The target is a DNA-binding transcriptional regulator of the MarR family from Actinomycetes.

Target sequence: MEEPPNELAWAVHHLATAAAEVDAATARRMGLSAGDFLALKHLMVAEEPIGPVELGRLLGLTSGAATGLVDRLQRAGWVDRAPHPGDRRRQVLTATPRTTEAVLAELHPLAGDIARVSAALPAEHRRLVIDVLHDLARLHRRRTGEGRSSDRAKVE

Starting minibinder sequence: MSEAERMELEFLIDMYLLQAKKHIKAHGPGSENKEIDEEIEKAKEILRTFSLEELSEFIRAYAKEAEKDGNPANNLGILMELAEEFKARQ

A model of the two together, with the target as the first chain:
């Protein structure tokens, strides 16, 4: 049997680059740099409150650049700081109502397009696609510096 | 009502609930994650009874009330009160 081409990997690559183009266009419409918008997106989608250190790591920034970014976003009214619930020396960041409204307004049309794609699938196929996308997202995150450390330890 | 249109509005609600949960964790002491999750599920149950038009109207009303209140740690409570109010109008 001839082995099929790796069409999934190509599809994932094209999806990732298309998503980055959407993010860049969205940042421009909001009057933000690409990095500033990506920071807000990370804050919005994180399951738990994250702090400036983790945000900087996610964006690939030095600690000084991350501090400057957070200060800028706070001054402009995009983020708030709060003490970390478990360690008062640390801070967490939350999206202000301004961020929530602006980001969701930008995401809304694409969410509608994605919903139409989803609704066109039979329910069992929809579940399969969702599970695969979650797995692929986890694989991508593992390829960051933190994910690579985990993979090396596991091999060992 | 279109399944796709409802999925779209439910995505917006999920994002609003996620932000409300994080604000309570960051700015509001004392609430347990279980209690917050139970309130969120209760809200979702009420919202499932809404027509597409009611859900759309609800989202706009919530955004307006949350902005007017100005304290995001109150957002889950605001959402619940509005959900109950809209349900009572059915």
């Amino acid at each position: 049997m001839e082995e099929p081409p790796n069409e999934l990997a190509w599809a994932v690559h094209h999806l990732a680059t298309a998503a980055a183009e959407v993010d860049a266009a969205t940042a421009r419409r909001m009057g933000l740099s690409a990095g500033d918008f990506l920071a807000l997106k990370h804050l919005m989608v994180a399951e738990e409150p994250i702090g400036p250190v983790e945000l900087g790591r996610l964006l690939g920034l030095t600690s000084g650049a991350a501090t400057g970014l957070v200060d800028r976003l706070q001054r402009a009214g995009w983020v708030d700081r709060a003490p970390h619930p478990g360690d008062r020396r640390r801070q967490v960041l939350t999206a202000t109502p301004r961020t929530t409204e602006a980001v969701l307004a930008e995401l809304h049309p694409l969410a509608g397009d994605i919903a139409r794609v989803s609704a066109a699938l039979p329910a069992e196929h929809r579940r399969l696609v969702i599970d695969v996308l979650h797995d692929l997202a986890r694989l991508h995150r593992r390829r960051t510096g933190e994910g690579r450390s985990s993979d090396r330890a596991k091999v060992e | 009502m279109s399944e796709a249109e409802r999925m779209e509005l439910e995505f917006l609600i999920d994002m609003y609930l996620l932000q409300a949960k994080k604000h309570i964790k960051a700015h509001g002491p004392g609430s347990e994650n279980k209690e917050i999750d139970e309130e969120i599920e209760k809200a979702k149950e009420i919202l499932r009874t809404f027509s597409l038009e009611e859900l759309s109207e609800f989202i706009r009303a919530y955004a307006k009330e949350a902005e007017k209140d100005g304290n995001p740690a109150n957002n889950l409570g605001i959402l619940m009160e509005l959900a109950e109010e809209f349900k009572a109008r059915q």

All structures here were modelled, and every effect on binding is a prediction drawn from them rather than a measurement.

The first variant, M7R+Y16M+K22Y, scored about level with the starting design, which remained the running best. In the binder's first helix, Lys22 had hydrogen-bonded to the backbone of target Leu43, Met44 and Ala46; Tyr22 kept only the bond to Ala46. Arg7 brought a positive charge near target Arg126, and Met16 only grazed the target. New contacts from binder Ile59 and Arg60 to target Glu101 may have offset these changes.

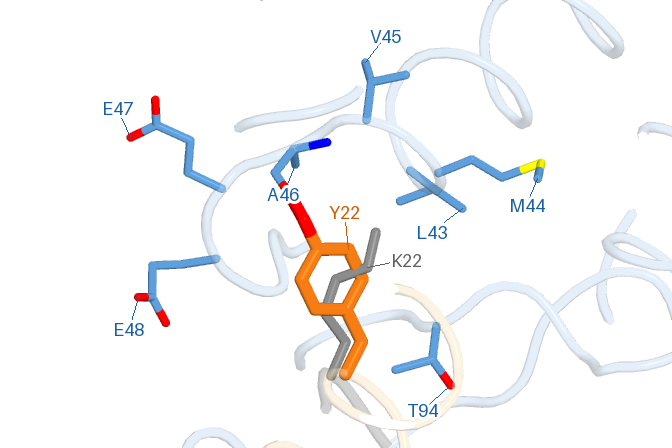
K22Y is shown near target Leu43, Met44 and Ala46, with the old side chain gray, the new one orange and target residues blue. These views use one predicted model apiece and draw its polar contacts as dashes; the description keeps to bonds found in a majority of the models.

Y16I+Q19R+A63P was predicted to bind far worse. Binder Tyr16 had rested on target Leu104 and Gln19 had bonded to the backbone of Met44, but the variant could not be placed reliably on the target. Proline lacks the amide hydrogen needed for helical bonding, so it may have disrupted the binder's third helix.

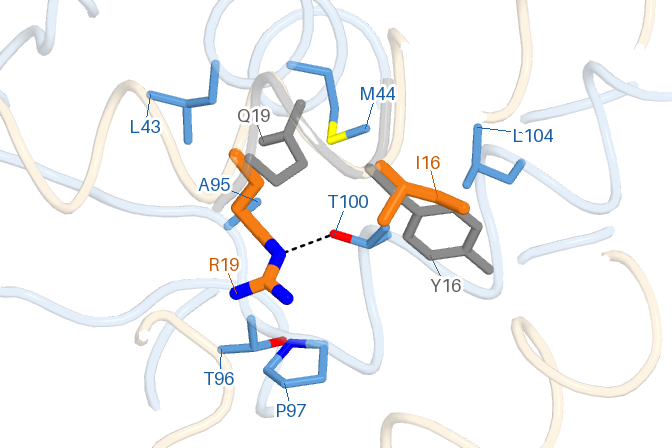
Q19R and Y16I are shown with target Met44, Thr100 and Leu104.

With E3Q+A4I+L12M, the modelled interface deteriorated. Binder Glu3 had formed a salt bridge with target Arg126, whereas neutral Gln3 found no stable partner. Ile4 added target Gly112 to its contacts, and Met12 lay against His108 as leucine had. The bridge alone was an uncertain explanation, since the first variant had lost it without an overall penalty.

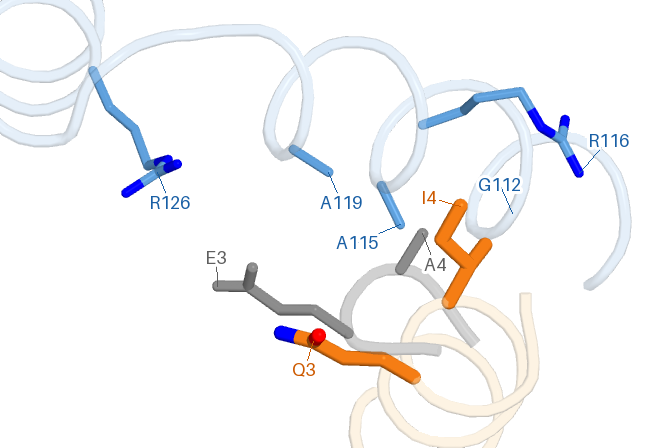
A4I and E3Q are shown with target Gly112, Ala115, Arg116 and Arg126.

E8Q+L12Y+G30K brought a large predicted gain and became the running best. Binder Glu8 had already hydrogen-bonded to target His108; Gln8 kept that bond and added one to the same residue's backbone, a role suited to an amide that can both donate and accept. Tyr12 spanned target Leu104 and His108, where leucine had reached only the histidine. Lys30, in the second helix, met target Pro85, and binder His23 gained a bond to target Asp80. A closer fit around His108 plausibly helped, although no mutation was tested alone.

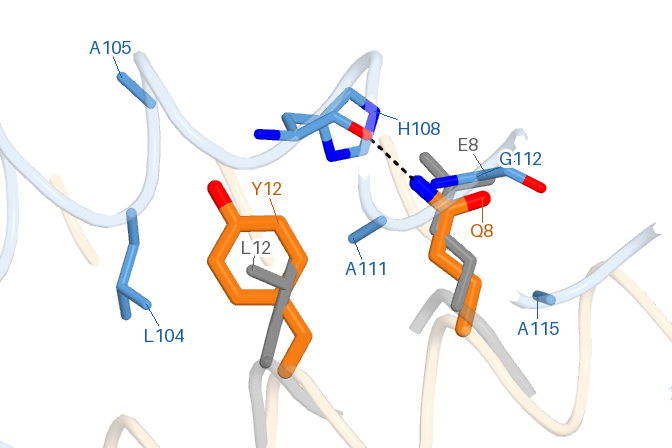
E8Q and L12Y are shown with target Leu104, His108, Ala111 and Gly112.

Y16E+L52Q was far inferior by the score. Glu16 largely gave up the tyrosine's contact with target Leu104, a greasy neighbor ill suited to a carboxylate. Gln52 lost the leucine's faint contact with target His108, and binder Met7 left its patch around Ala119. Replacing two largely nonpolar side chains with polar ones may have unsettled the binder's own packing as well.

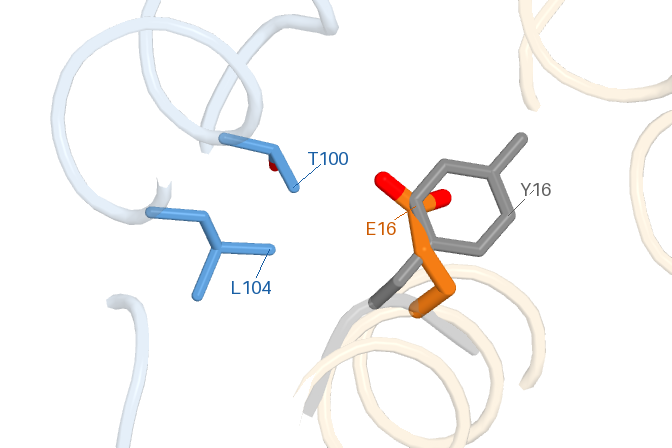
Y16E is shown with target Thr100 and Leu104.

A4V+A26M+K30P also produced a large predicted loss. Val4 kept the alanine's partners, Met26 reached target Pro49, Val92 and Thr94, and Pro30 lost the contact with Pro85. Meanwhile, binder Gln8 lost its hydrogen bonds to target His108. The added packing at position 26 apparently could not make up for a disturbed fit elsewhere.

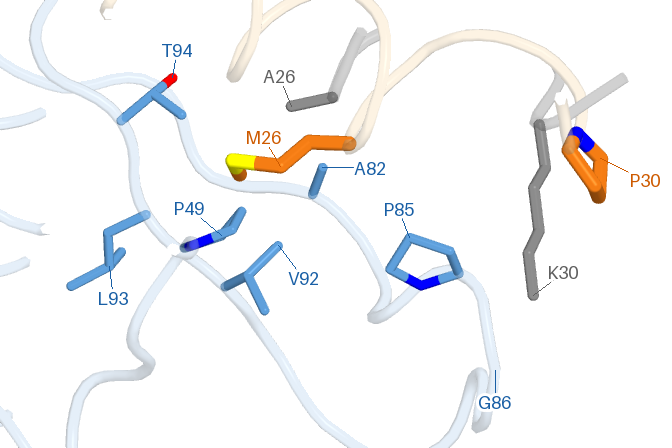
A26M and K30P are shown with target Pro49, Pro85, Val92 and Thr94.

Q19N+R60A left predicted binding essentially unchanged, and neither mutation was carried forward. The shorter Asn19 still bonded to the backbone of target Met44, though it no longer reached Thr100. Ala60 gave up most of the arginine's contact with target Glu101, suggesting that a positive charge there was dispensable.

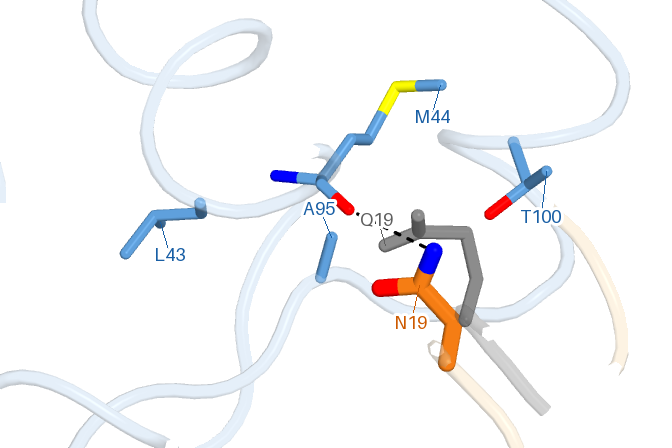
Q19N is shown with target Met44 and Thr100.

The score was similarly unmoved by M7T+K30Y+I59H. Thr7 lost the methionine's contacts with target Ser118, Ala119 and Arg126, and Tyr30 did not hold Pro85. His59 kept target Glu101 and added Thr100. Either the lost contacts contributed little or the new ones compensated.

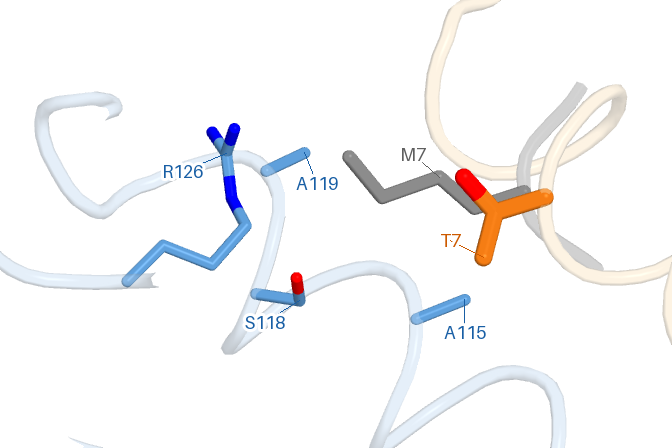
M7T is shown with target Ser118, Ala119 and Arg126.

K30R+R60E+A66Q was predicted to bind worse. Arg30 lost target Pro85 and Glu60 lost Glu101, while Gln66 stayed against Pro97 as alanine had. Binder His23 also parted from target Asp80 and Pro97. Repulsion between Glu60 and Glu101, or extra bulk at position 66, may have shifted the binder.

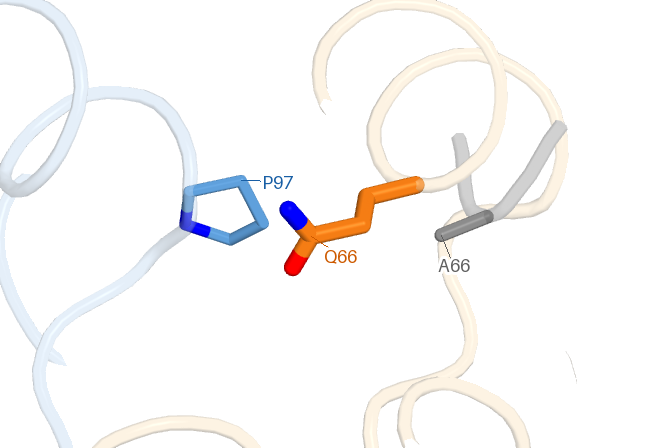
A66Q is shown beside target Pro97, with the old binder laid onto the new pose.

M7L+L18Q+L52I made no appreciable difference to the score. Leu7 retained target Ser118 and Ala119 but not Arg126, while binder positions 18 and 52 were marginal to the interface both before and after. Position 7 had now accepted charged, small polar and aliphatic replacements.

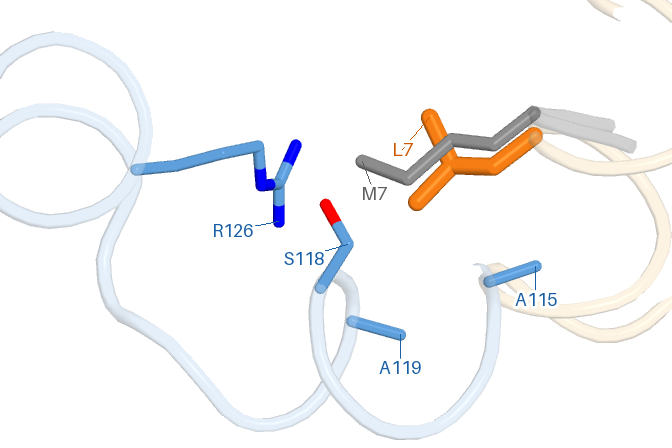
M7L is shown with target Ser118, Ala119 and Arg126.

The modelled interface deteriorated with H27Q+Y62F. Binder His27 had lain against Ala82 on a target strand, and Tyr62 against target Pro97; neither replacement maintained its contact. Binder Tyr12 also lost target His108. The imidazole ring and the tyrosine hydroxyl may have helped seat the binder, but their contributions could not be separated.

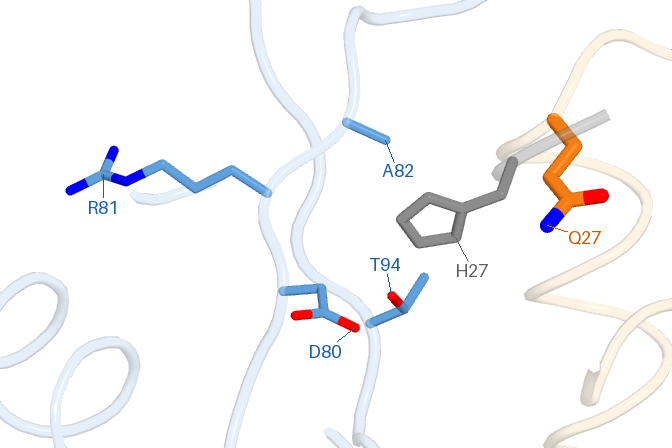
H27Q is shown with target Asp80, Ala82 and Thr94.

M15F+K68E scored on a par with the running best. Phe15 extended the methionine's contact with target Leu104 to Met44 and Val103, while binder position 68 stayed clear of the target. This hydrophobic patch had room for a ring, but filling it brought no evident reward.

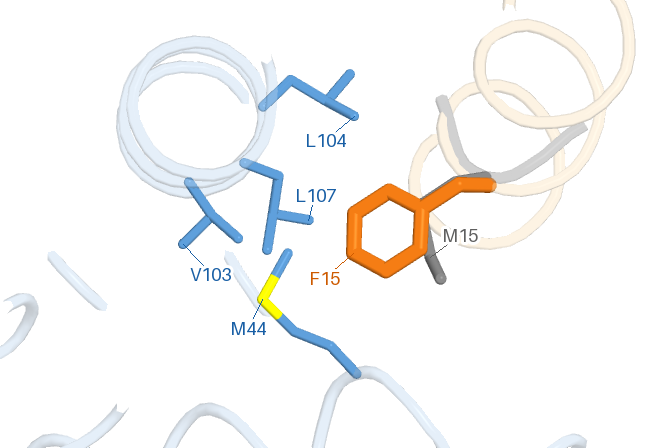
M15F is shown with target Met44, Val103 and Leu104.

A large predicted loss followed Y12P+L52I+A63I. Pro12 still touched target His108 but lost Leu104, and probably distorted the main binding helix. Binder Ala63 had by now settled against target Pro97 and Glu101, and the branched Ile63 held neither. L52I was the least likely cause, having been tolerated earlier.

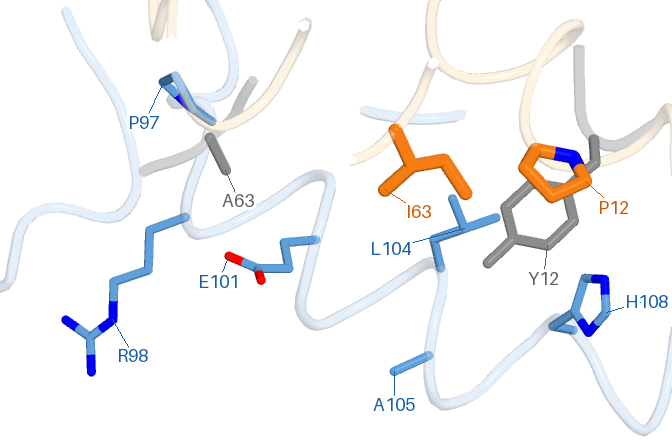
Y12P and A63I are shown with target Pro97, Glu101, Leu104 and His108.

K22F+H23I was predicted to bind much worse. Phe22 lay along the target loop from Glu47 to Pro49 but could not replace the lysine's hydrogen bonds to the backbone of Leu43, Met44 and Ala46. Ile23 kept target Thr94 and Pro97 but lost the bond to Asp80. Tyr22 had been tolerated while keeping one backbone bond, so the damage may have come from removing polar groups at both positions, or from the isoleucine itself.

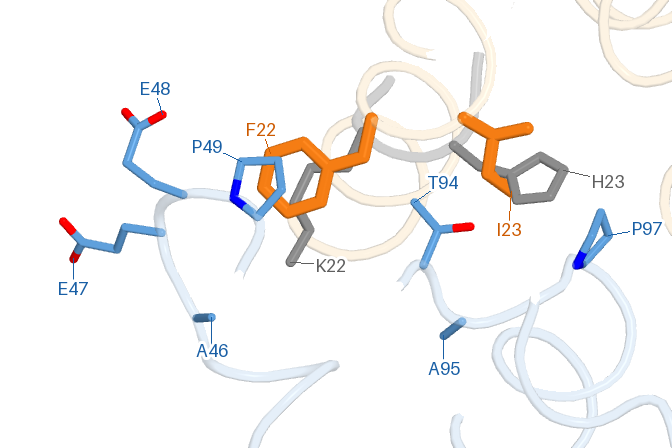
K22F and H23I are shown with target Ala46, Glu48, Pro49, Thr94 and Pro97.

With A26P+A63L, the modelled interface deteriorated sharply. Pro26, a poor helix former, touched target Pro85 and Gly86, away from the alanine's faint contacts. Leu63 still met target Pro97 and Glu101, but binder Gln19 lost Thr100 and His23 lost Asp80 and Pro97. The larger leucine may have wedged the two proteins apart.

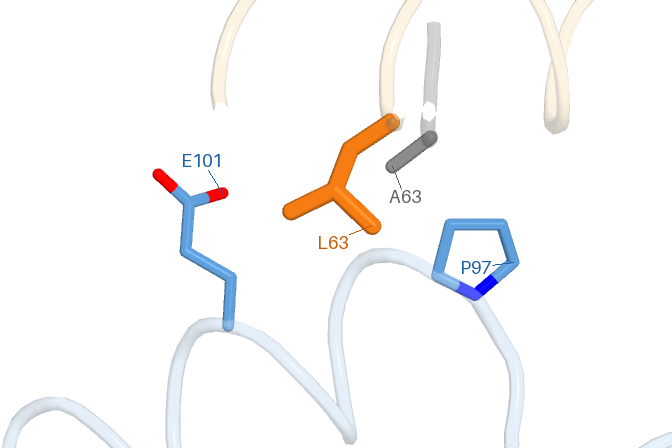
A63L is shown with target Pro97 and Glu101, with the old binder laid onto the new pose.

H27K+R60Q+A66F was markedly inferior by the score. Lys27 lost target Ala82 and Gln60 lost Glu101. Phe66 remained on target Pro97, while binder His23 and Ile59 lost their contacts with Pro97 and Glu101, respectively. Since Ala60 had been tolerated, crowding at position 66 or removal of His27 seemed the likelier cause.

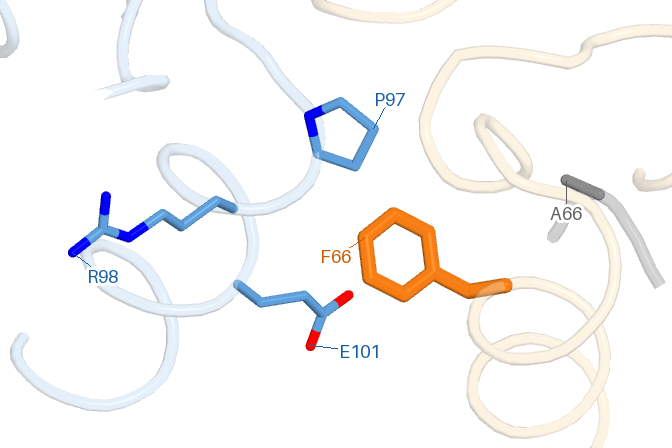
A66F is shown with target Pro97, Arg98 and Glu101, with the old binder laid onto the new pose.

Y16F+Q19N was predicted to bind better and became the running best. Asn19 preserved the bond to the backbone of target Met44, and binder Met15 regained contact with that residue. Phe16, lacking the hydroxyl, only brushed target Thr100 and Leu104. Q19N had been neutral alongside R60A, which hinted at a role for Phe16 or for the pairing, but the contacts did not clearly explain the gain.

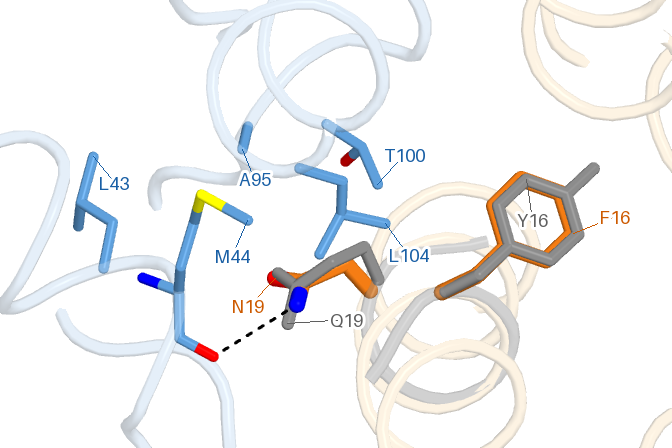
Q19N and Y16F are shown with target Met44, Thr100 and Leu104.

A26I+R60Y yielded neither a predicted gain nor a loss, and was not kept. Ile26 packed against target Pro49, Pro85, Val92 and Thr94, where alanine had made little contact, and Tyr60 took the arginine's place on Glu101. Here too, a broader contact surface did not translate into a higher score.

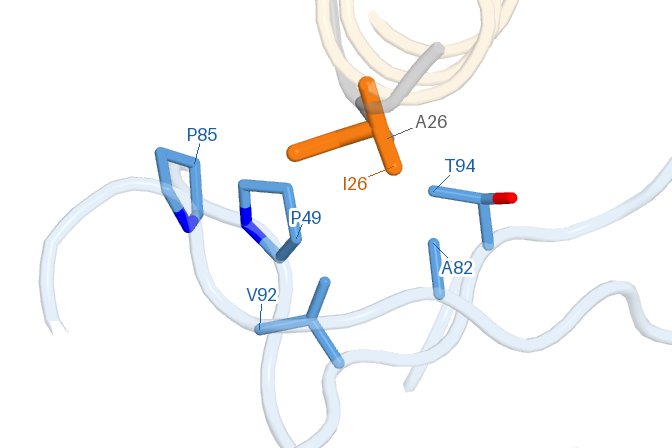
A26I is shown with target Pro49, Pro85, Val92 and Thr94.

The best design overall carried E8Q+L12Y+Y16F+Q19N+G30K. It was predicted to bind far better than the starting design, with a confidently modelled interface.

Final sequence: MSEAERMQLEFYIDMFLLNAKKHIKAHGPKSENKEIDEEIEKAKEILRTFSLEELSEFIRAYAKEAEKDGNPANNLGILMELAEEFKARQ

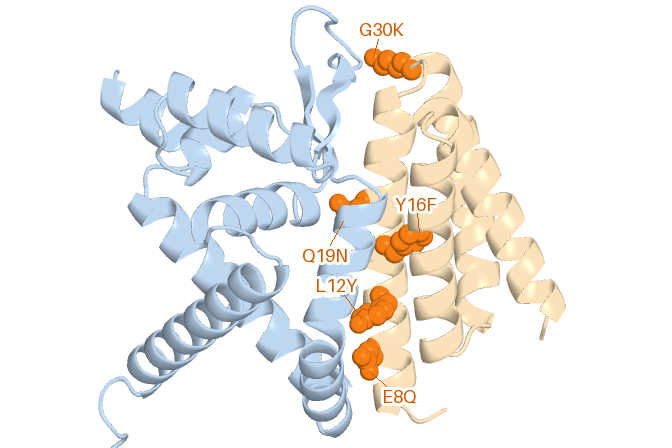
The whole final complex is shown with the target pale blue, the binder pale orange and the side chains that differ from the start as orange spheres.

For this target, the predictions favor a long, unbroken first helix with polar anchors and hydrophobic packing between them. Binder Gln8 and Tyr12 formed one anchor, both hydrogen-bonding to target His108 in the final model, with Tyr12 also bonding to the backbone of Leu104. A short amide at position 19 and a hydrogen-bond donor at 22, here lysine, suited the target backbone at Leu43, Met44 and Ala46. Between these anchors, methionine or phenylalanine at 15 covered target Met44 and Leu104, with phenylalanine favored beside it at 16. Binder Glu3 paired with target Arg126 at one end of the helix, and His23 and His27 met the strands around Asp80 at the other; variants replacing any of these three fared worse.

On the binder's third helix, the predictions favor Tyr62 and small residues at 63 and 66, facing target Pro97. Alanine also appeared preferable at position 4, whereas positions 7, 18 and 60 allowed more variety. The changes to avoid are prolines within helices, bulk at 63 or 66, acidic residues at 16 or 60, and purely nonpolar side chains at both 22 and 23. Because every variant combined mutations, these preferences remain inferences about each position.